# A nanobody against a Desulfosarcina adhesin

Let's begin with the surface our nanobody covers on this adhesin from Desulfosarcina. A helix presents a glutamate and a tyrosine, neighbouring strands supply hydrophobic side chains, and a loop offers a methionine. All the structures and outcomes here are computed, and none has been measured.

The target: MLTVTGSAAQAVAEYFKTMEVKPVRIFLSQGCGGRQLAMALDEAKPSDAVVETGGFQFIMDRTLLDQAQSVQIDYADMGFRISSSLELAGGCRGCDTTGCCCS

The starting nanobody: QVQLQESGGGLVQAGGSLRLSCAASEHFSSILTVGWFRQAPGKEREFVAAIIVSSGRTYYADSVKGRFTISRDNAKRTQYLQMSSLKPEDTAVYYCAASLIFPNFGNPDDYGYWGQGTQVTVSS

This is the structural model for those sequences.
Amino acid sequence: MLTVTGSAAQAVAEYFKTMEVKPVRIFLSQGCGGRQLAMALDEAKPSDAVVETGGFQFIMDRTLLDQAQSVQIDYADMGFRISSSLELAGGCRGCDTTGCCCS
Amino acid sequence: QVQLQESGGGLVQAGGSLRLSCAASEHFSSILTVGWFRQAPGKEREFVAAIIVSSGRTYYADSVKGRFTISRDNAKRTQYLQMSSLKPEDTAVYYCAASLIFPNFGNPDDYGYWGQGTQVTVSS
């Protein structure tokens, strides 16, 4: 299930104080530390699961959410933290030699 | 393609001040957060400050809190880092960065766009 904590909803509200409110998509992103879940603005699609909390829509592709089983969006310290049952390998392998954060 | 360009680096004595600037080459409306990172020789890149583009809310690393101020002029697509009470420990290459996601502010992997860096050297 997709769960958004109260602190995360309040942090999202900070972004929308002076801009148009839009759905927030949870998606699988490729970074130098490996694949990780991330959040960005997007439009809802018929294939999405939609969770409304704190006056905001959080959307995620149903297939990805089923694979992740449980997804929690939290906010602590210096930003957002997204956790799930999906085990993602960390670290980089096979990065190019320029512009990558892999060592 | 968005390019970020830092300026304002240089040599300054301890206790001095310096203002860094970072401008984007073109507008793109999906930037959510901008920030500054720094990297000293032999050390990992370290978070300095971030600002939420829409609200102007700011965040700072503990090591610079009270001494550095991040600001942004959205019309000019330019962010600034005002550095005061500089210490030799602040010596580093300073990078500006931009994020299209809702980031962990201190995590460099959450920023998709980076400048080339500007050297700041603080002499004792």

Numbering runs sequentially along each chain, without an antibody scheme. Each candidate is compared with the parent sequence, the best design so far.

## The helix and neighbouring strands

Our first candidate changes I to L at position 52, in CDR2, where isoleucine rests against target Y15. Assuming the binder acquires this edit, the complex is predicted to be far less stable. No reliable binding geometry emerges. The residues are isomers, so branching may matter in this setting.

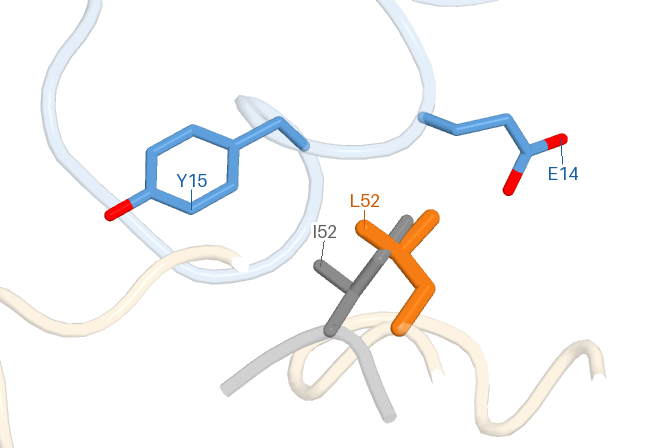
I to L at position 52 near E14 and Y15, with the old side chain gray, the new one orange and target residues blue. Dashes in these pictures mark polar contacts in a single prediction; the description keeps to bonds found in a majority of the models.

In CDR3, we try L to A at position 100, I to Q at 101 and F to W at 102. L100 grazes target A40, and I101 touches F27 and A38. F102 sits among target Y15, V24, M39, A40, L41 and F80, with a backbone hydrogen bond to M39. Following these edits, predicted binding is much weaker, without a trustworthy arrangement. Tryptophan may overfill that hydrophobic pocket, though it isn't tested alone.

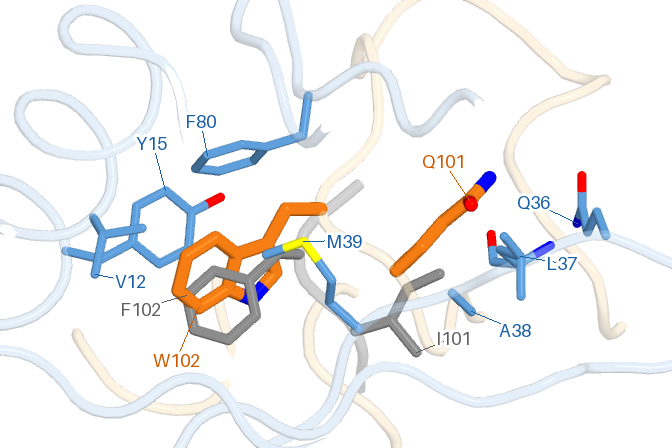
F to W at 102 and I to Q at 101, near target Y15, A38, M39 and F80.

Next come S to L at position 54, I to K at 101 and N to I at 107. S54 hydrogen-bonds to target Y15 and T18 and touches M19, I101 meets F27 and A38, and N107 brushes Q36. With these edits, modelled binding appears sharply diminished, and placement is uncertain. Losing serine's hydroxyl, or putting charge against hydrophobic residues, could be responsible.

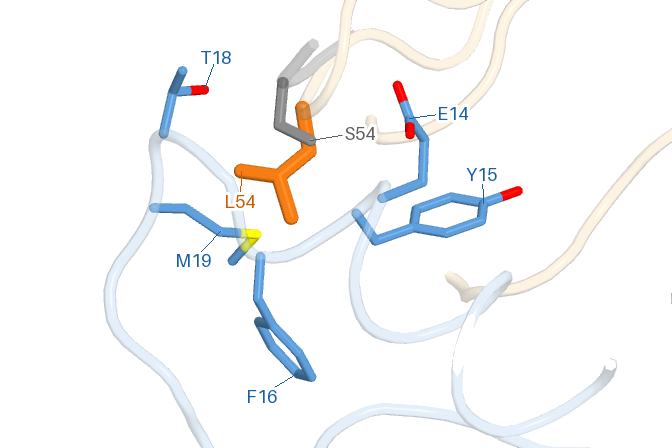
S to L at 54, overlaid on the parent's pose near target Y15, T18 and M19.

Now take L to Y at position 32, I to L at 52 and L to V at 100. L32, in CDR1, touches target Y15 and L41, I52 touches Y15, and L100 skims A40. These edits are expected to lower affinity greatly. No dependable complex results, and the edit at 52 could suffice to explain that.

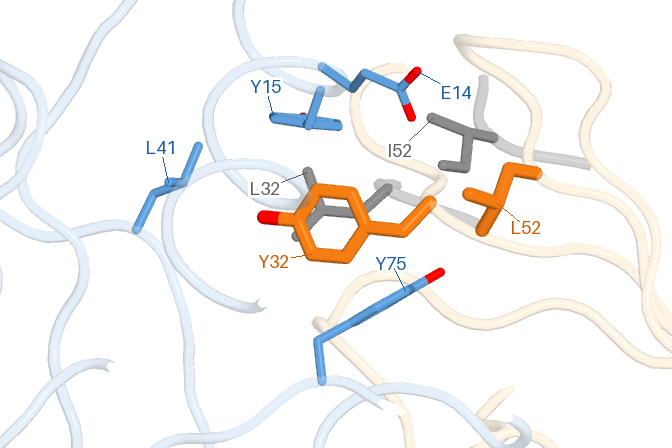
L to Y at 32 and I to L at 52, near target E14, Y15 and L41.

## Around E14 and M78

Here we change S to H at position 55, G to P at 106 and N to D at 107. S55 touches and hydrogen-bonds to target E14, while G106 and N107 graze M78 and Q36, respectively. Assuming these edits, the predicted complex is less stable. P106 leans on M78, and binder D109 reaches target C32. H55 still touches E14 but loses the hydrogen bond, which may outweigh those gains.

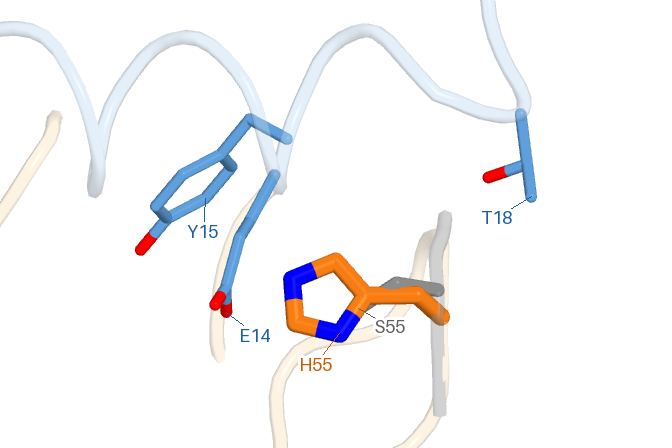
S to H at 55, near target E14, Y15 and T18.

Consider F to L at position 105. The phenylalanine lies against target Y75, M78 and G79, and its backbone hydrogen-bonds to M78. Following this edit, the binder is predicted to bind more tightly, and this becomes the parent sequence.

Leucine keeps both interactions with M78. Elsewhere, binder T33, Y59 and D110 lose hydrogen bonds, but I52 gains contact with target E14, and S54 touches Y15 and bonds to the K17 backbone. The smaller side chain may let CDR2 settle more closely against the helix.

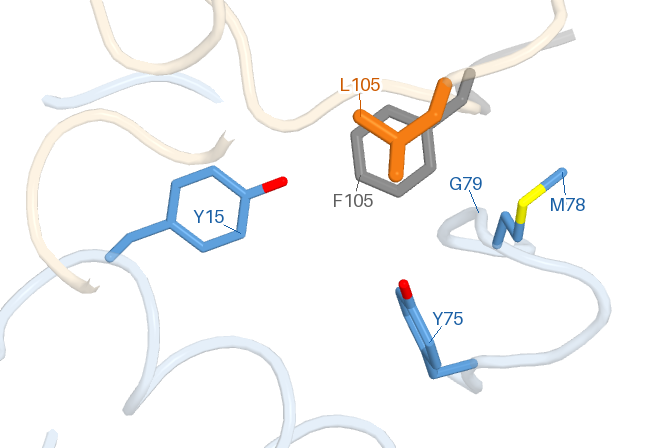
F to L at 105, near target Y75, M78 and G79.

## Both sides of Y15

With L105 in place, we try S to V at position 54, L to F at 100 and F to K at 102. S54 hydrogen-bonds to target K17 and T18, L100 grazes A40, and F102 fills its pocket, now touching F16 too. In their presence, computed binding appears greatly diminished, with no convincing placement. Burying lysine's charge is probably costly, and valine lacks serine's hydroxyl.

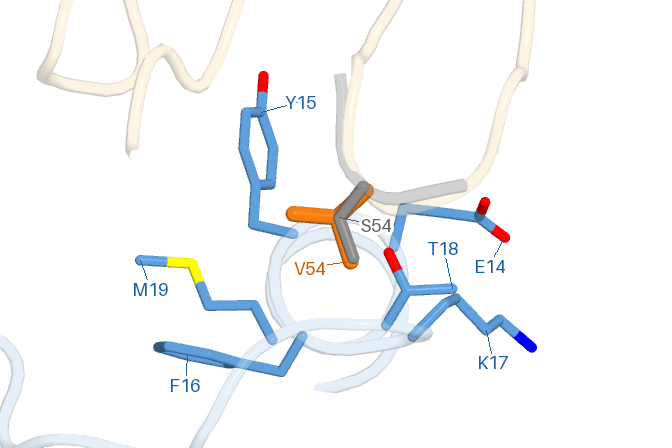
S to V at 54, overlaid on the parent's pose near target Y15, K17 and T18.

Next are L to W at position 32, Y to D at 59 and D to V at 109. L32 touches target Y15, M19 and L41, Y59 rests on M78, and D109 brushes C95. These edits are expected to cut affinity sharply, and the binding mode is unresolved. Tryptophan may crowd Y15, while aspartate is a poor partner for methionine.

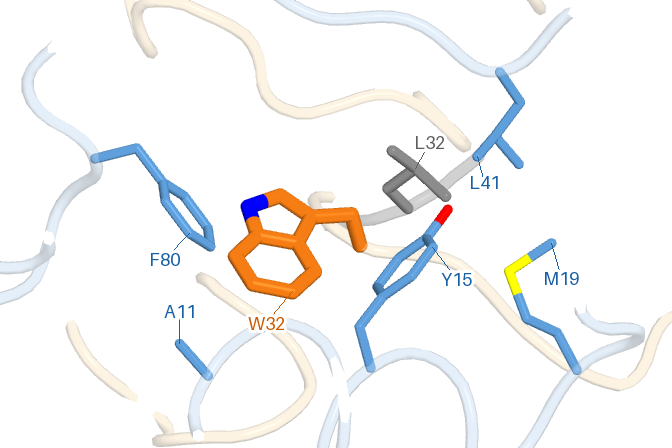
L to W at 32, near target Y15, M19 and L41.

Now we combine S to Y at position 54, F to V at 102 and P to L at 103. All the original residues touch target Y15, with S54 also bonding to K17 and T18 and F102 occupying the pocket. Assuming these edits, the predicted complex is much less stable and lacks a credible geometry. Valine might underfill the pocket, and tyrosine might crowd the helix end.

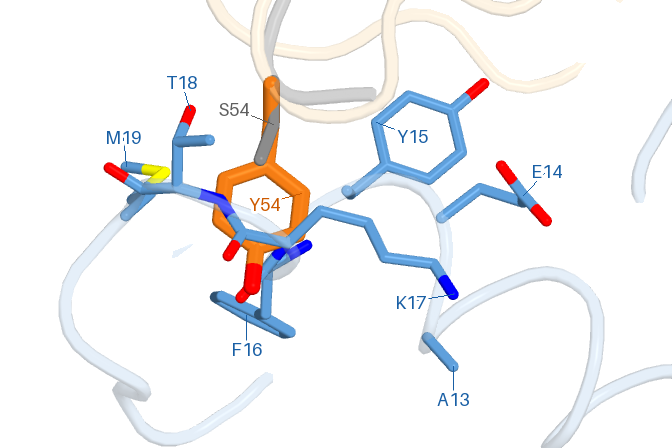
S to Y at 54, overlaid on the parent's pose near target Y15, K17 and T18.

What about S to T at position 54 alone? Serine touches target Y15 and hydrogen-bonds to the K17 backbone and to both backbone and side chain of T18. Following this edit, predicted binding is less tight. Threonine touches M19 and bonds to the Y15 backbone, but of serine's bonds keeps only that from its own backbone to T18. Binder S55 loses its backbone pairing with target E14, and F102 leaves F16. The added methyl probably displaces the loop.

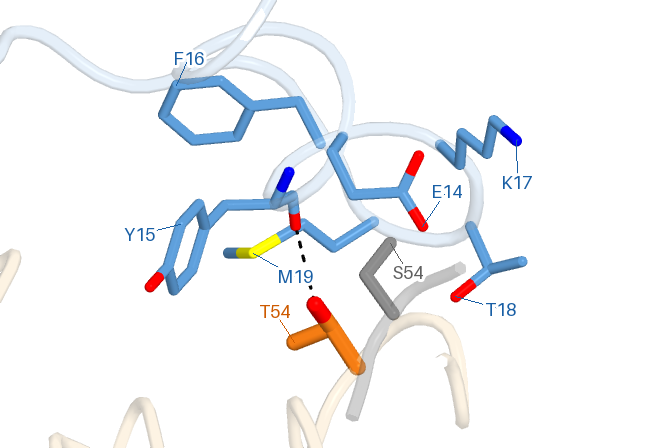
S to T at 54, near target Y15, K17, T18 and M19.

We turn to L to Y at position 32, I to L at 52 and S to G at 55. L32 and I52 both touch target Y15, while S55 hydrogen-bonds to E14 and touches K17. With these edits, modelled binding appears much diminished, and no reliable arrangement emerges. Extra bulk beside Y15 and a missing hydroxyl beside E14 could both contribute.

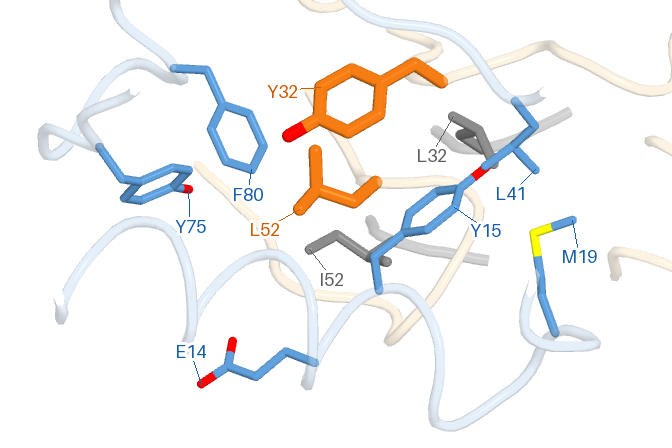
L to Y at 32 and I to L at 52, near target E14, Y15, M19 and L41.

Then come I to V at position 52, F to L at 102 and N to W at 104. I52 meets target E14 and Y15, F102 occupies the pocket, and N104 lies against G79. These edits are expected to lower affinity substantially, leaving placement uncertain. Leucine may not fill the pocket as a flat ring does, although its companions could also be responsible.

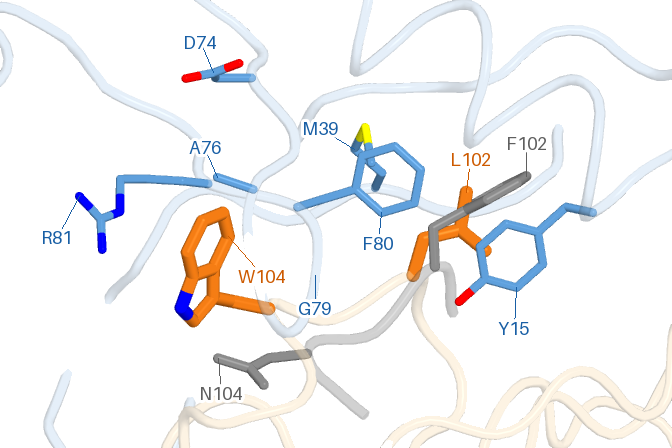
F to L at 102 and N to W at 104, near target Y15, M39, G79 and F80.

Take L to F at position 32, T to D at 33 and P to N at 103. L32 and P103 rest against target Y15, which T33 only skims. Assuming these edits, the computed complex is far less stable, with no dependable orientation. Possibly the ring is too bulky, or CDR3 needs proline's rigidity.

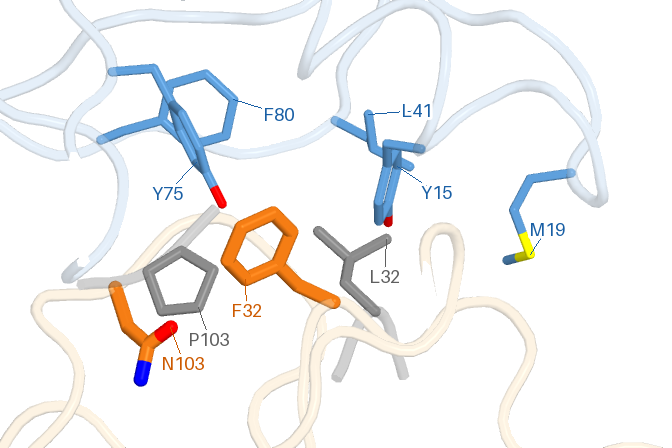
L to F at 32 and P to N at 103, near target Y15, M19 and L41.

## The helix end and the cysteines

Within CDR2, we try I to L at position 52, S to G at 54 and S to T at 55. I52 touches target E14 and Y15, S54 bonds to K17 and T18, and S55 bonds to E14's backbone and side chain. Following these edits, predicted binding is weaker. L52 keeps isoleucine's contacts, so leucine can fit here. G54 retains only its backbone bond to T18, and T55 bonds only to E14's backbone, suggesting that the thinner polar network is the cost.

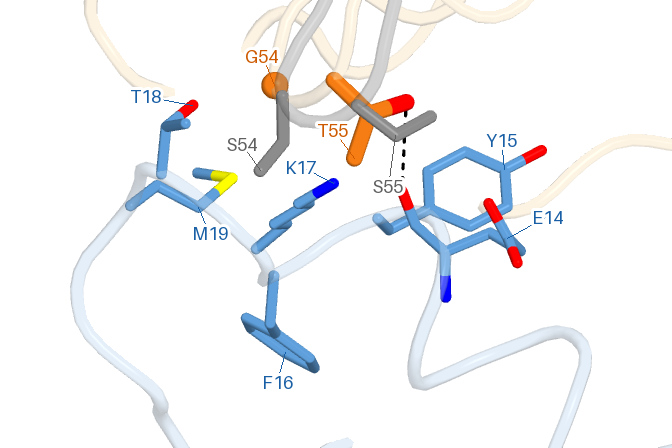
S to G at 54 and S to T at 55, near target E14, K17 and T18.

Now we change V to L at position 34, L to D at 100 and D to W at 109. V34 has no steady target contact, L100 grazes target A40, and D109 brushes C95. In their presence, predicted binding appears enhanced, and all three join the parent sequence.

L34 and D100 engage the target no more than their predecessors, while W109 lies against target C32 and C100. Its broad ring plausibly suits these sulfur-containing side chains, but no candidate isolates its contribution.

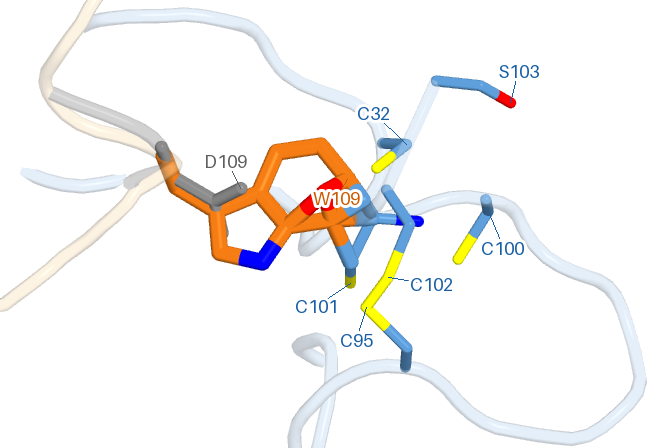
D to W at 109, near target C32, C95 and C100.

On this parent, we revisit S to T at position 54, where serine still touches target Y15 and bonds to K17 and T18. This edit is expected to lower affinity. Threonine again trades bonds to K17 and T18 for one to the Y15 backbone, and binder S55 loses its backbone pairing with E14. The repetition suggests a tight space that suits serine.

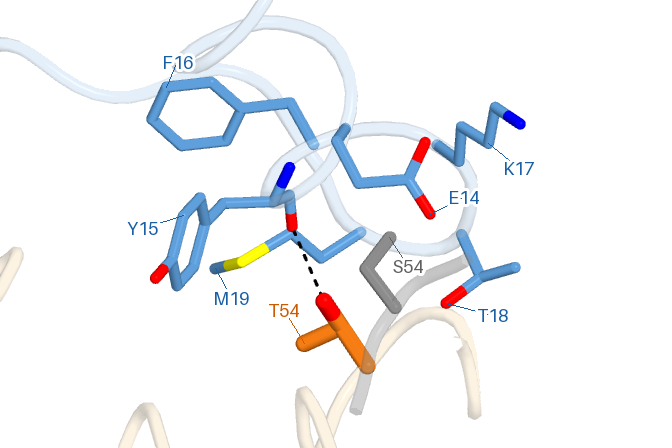
S to T at 54, near target E14, Y15, K17 and T18.

## What this surface wants

The best design carries V to L at position 34, L to D at 100, F to L at 105 and D to W at 109. Its predicted binding is far better than the starting nanobody's, with moderate confidence in the interface.

Its sequence: QVQLQESGGGLVQAGGSLRLSCAASEHFSSILTLGWFRQAPGKEREFVAAIIVSSGRTYYADSVKGRFTISRDNAKRTQYLQMSSLKPEDTAVYYCAASDIFPNLGNPWDYGYWGQGTQVTVSS

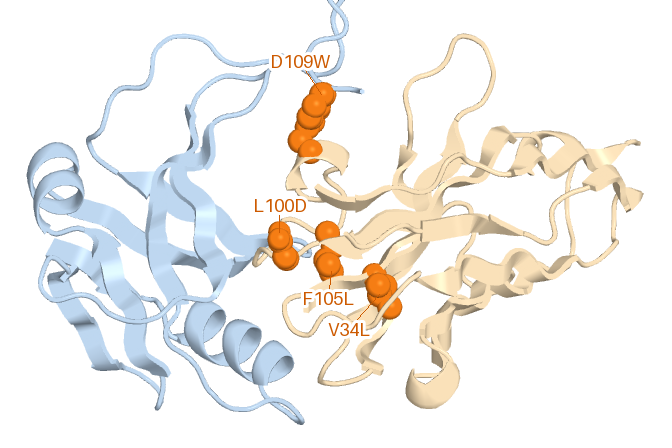
The final complex, with the target pale blue, the binder pale orange and changed side chains as orange spheres.

The predictions favor binder F102 in the hydrophobic pocket, with L32, I52 and P103 around target Y15. They favor small hydroxyl side chains, S54 and S55, along the helix end, where binder R57 forms a salt bridge with target E14. Against target M78, they prefer leucine to phenylalanine at 105, alongside binder F47 and Y59. Tryptophan at 109 looks useful beside the cysteines, though it arrives with other edits.

They argue against enlarging serine 54, even to threonine. Aromatics at 32 and replacements for F102 also look best avoided, although that evidence comes entirely from combined edits.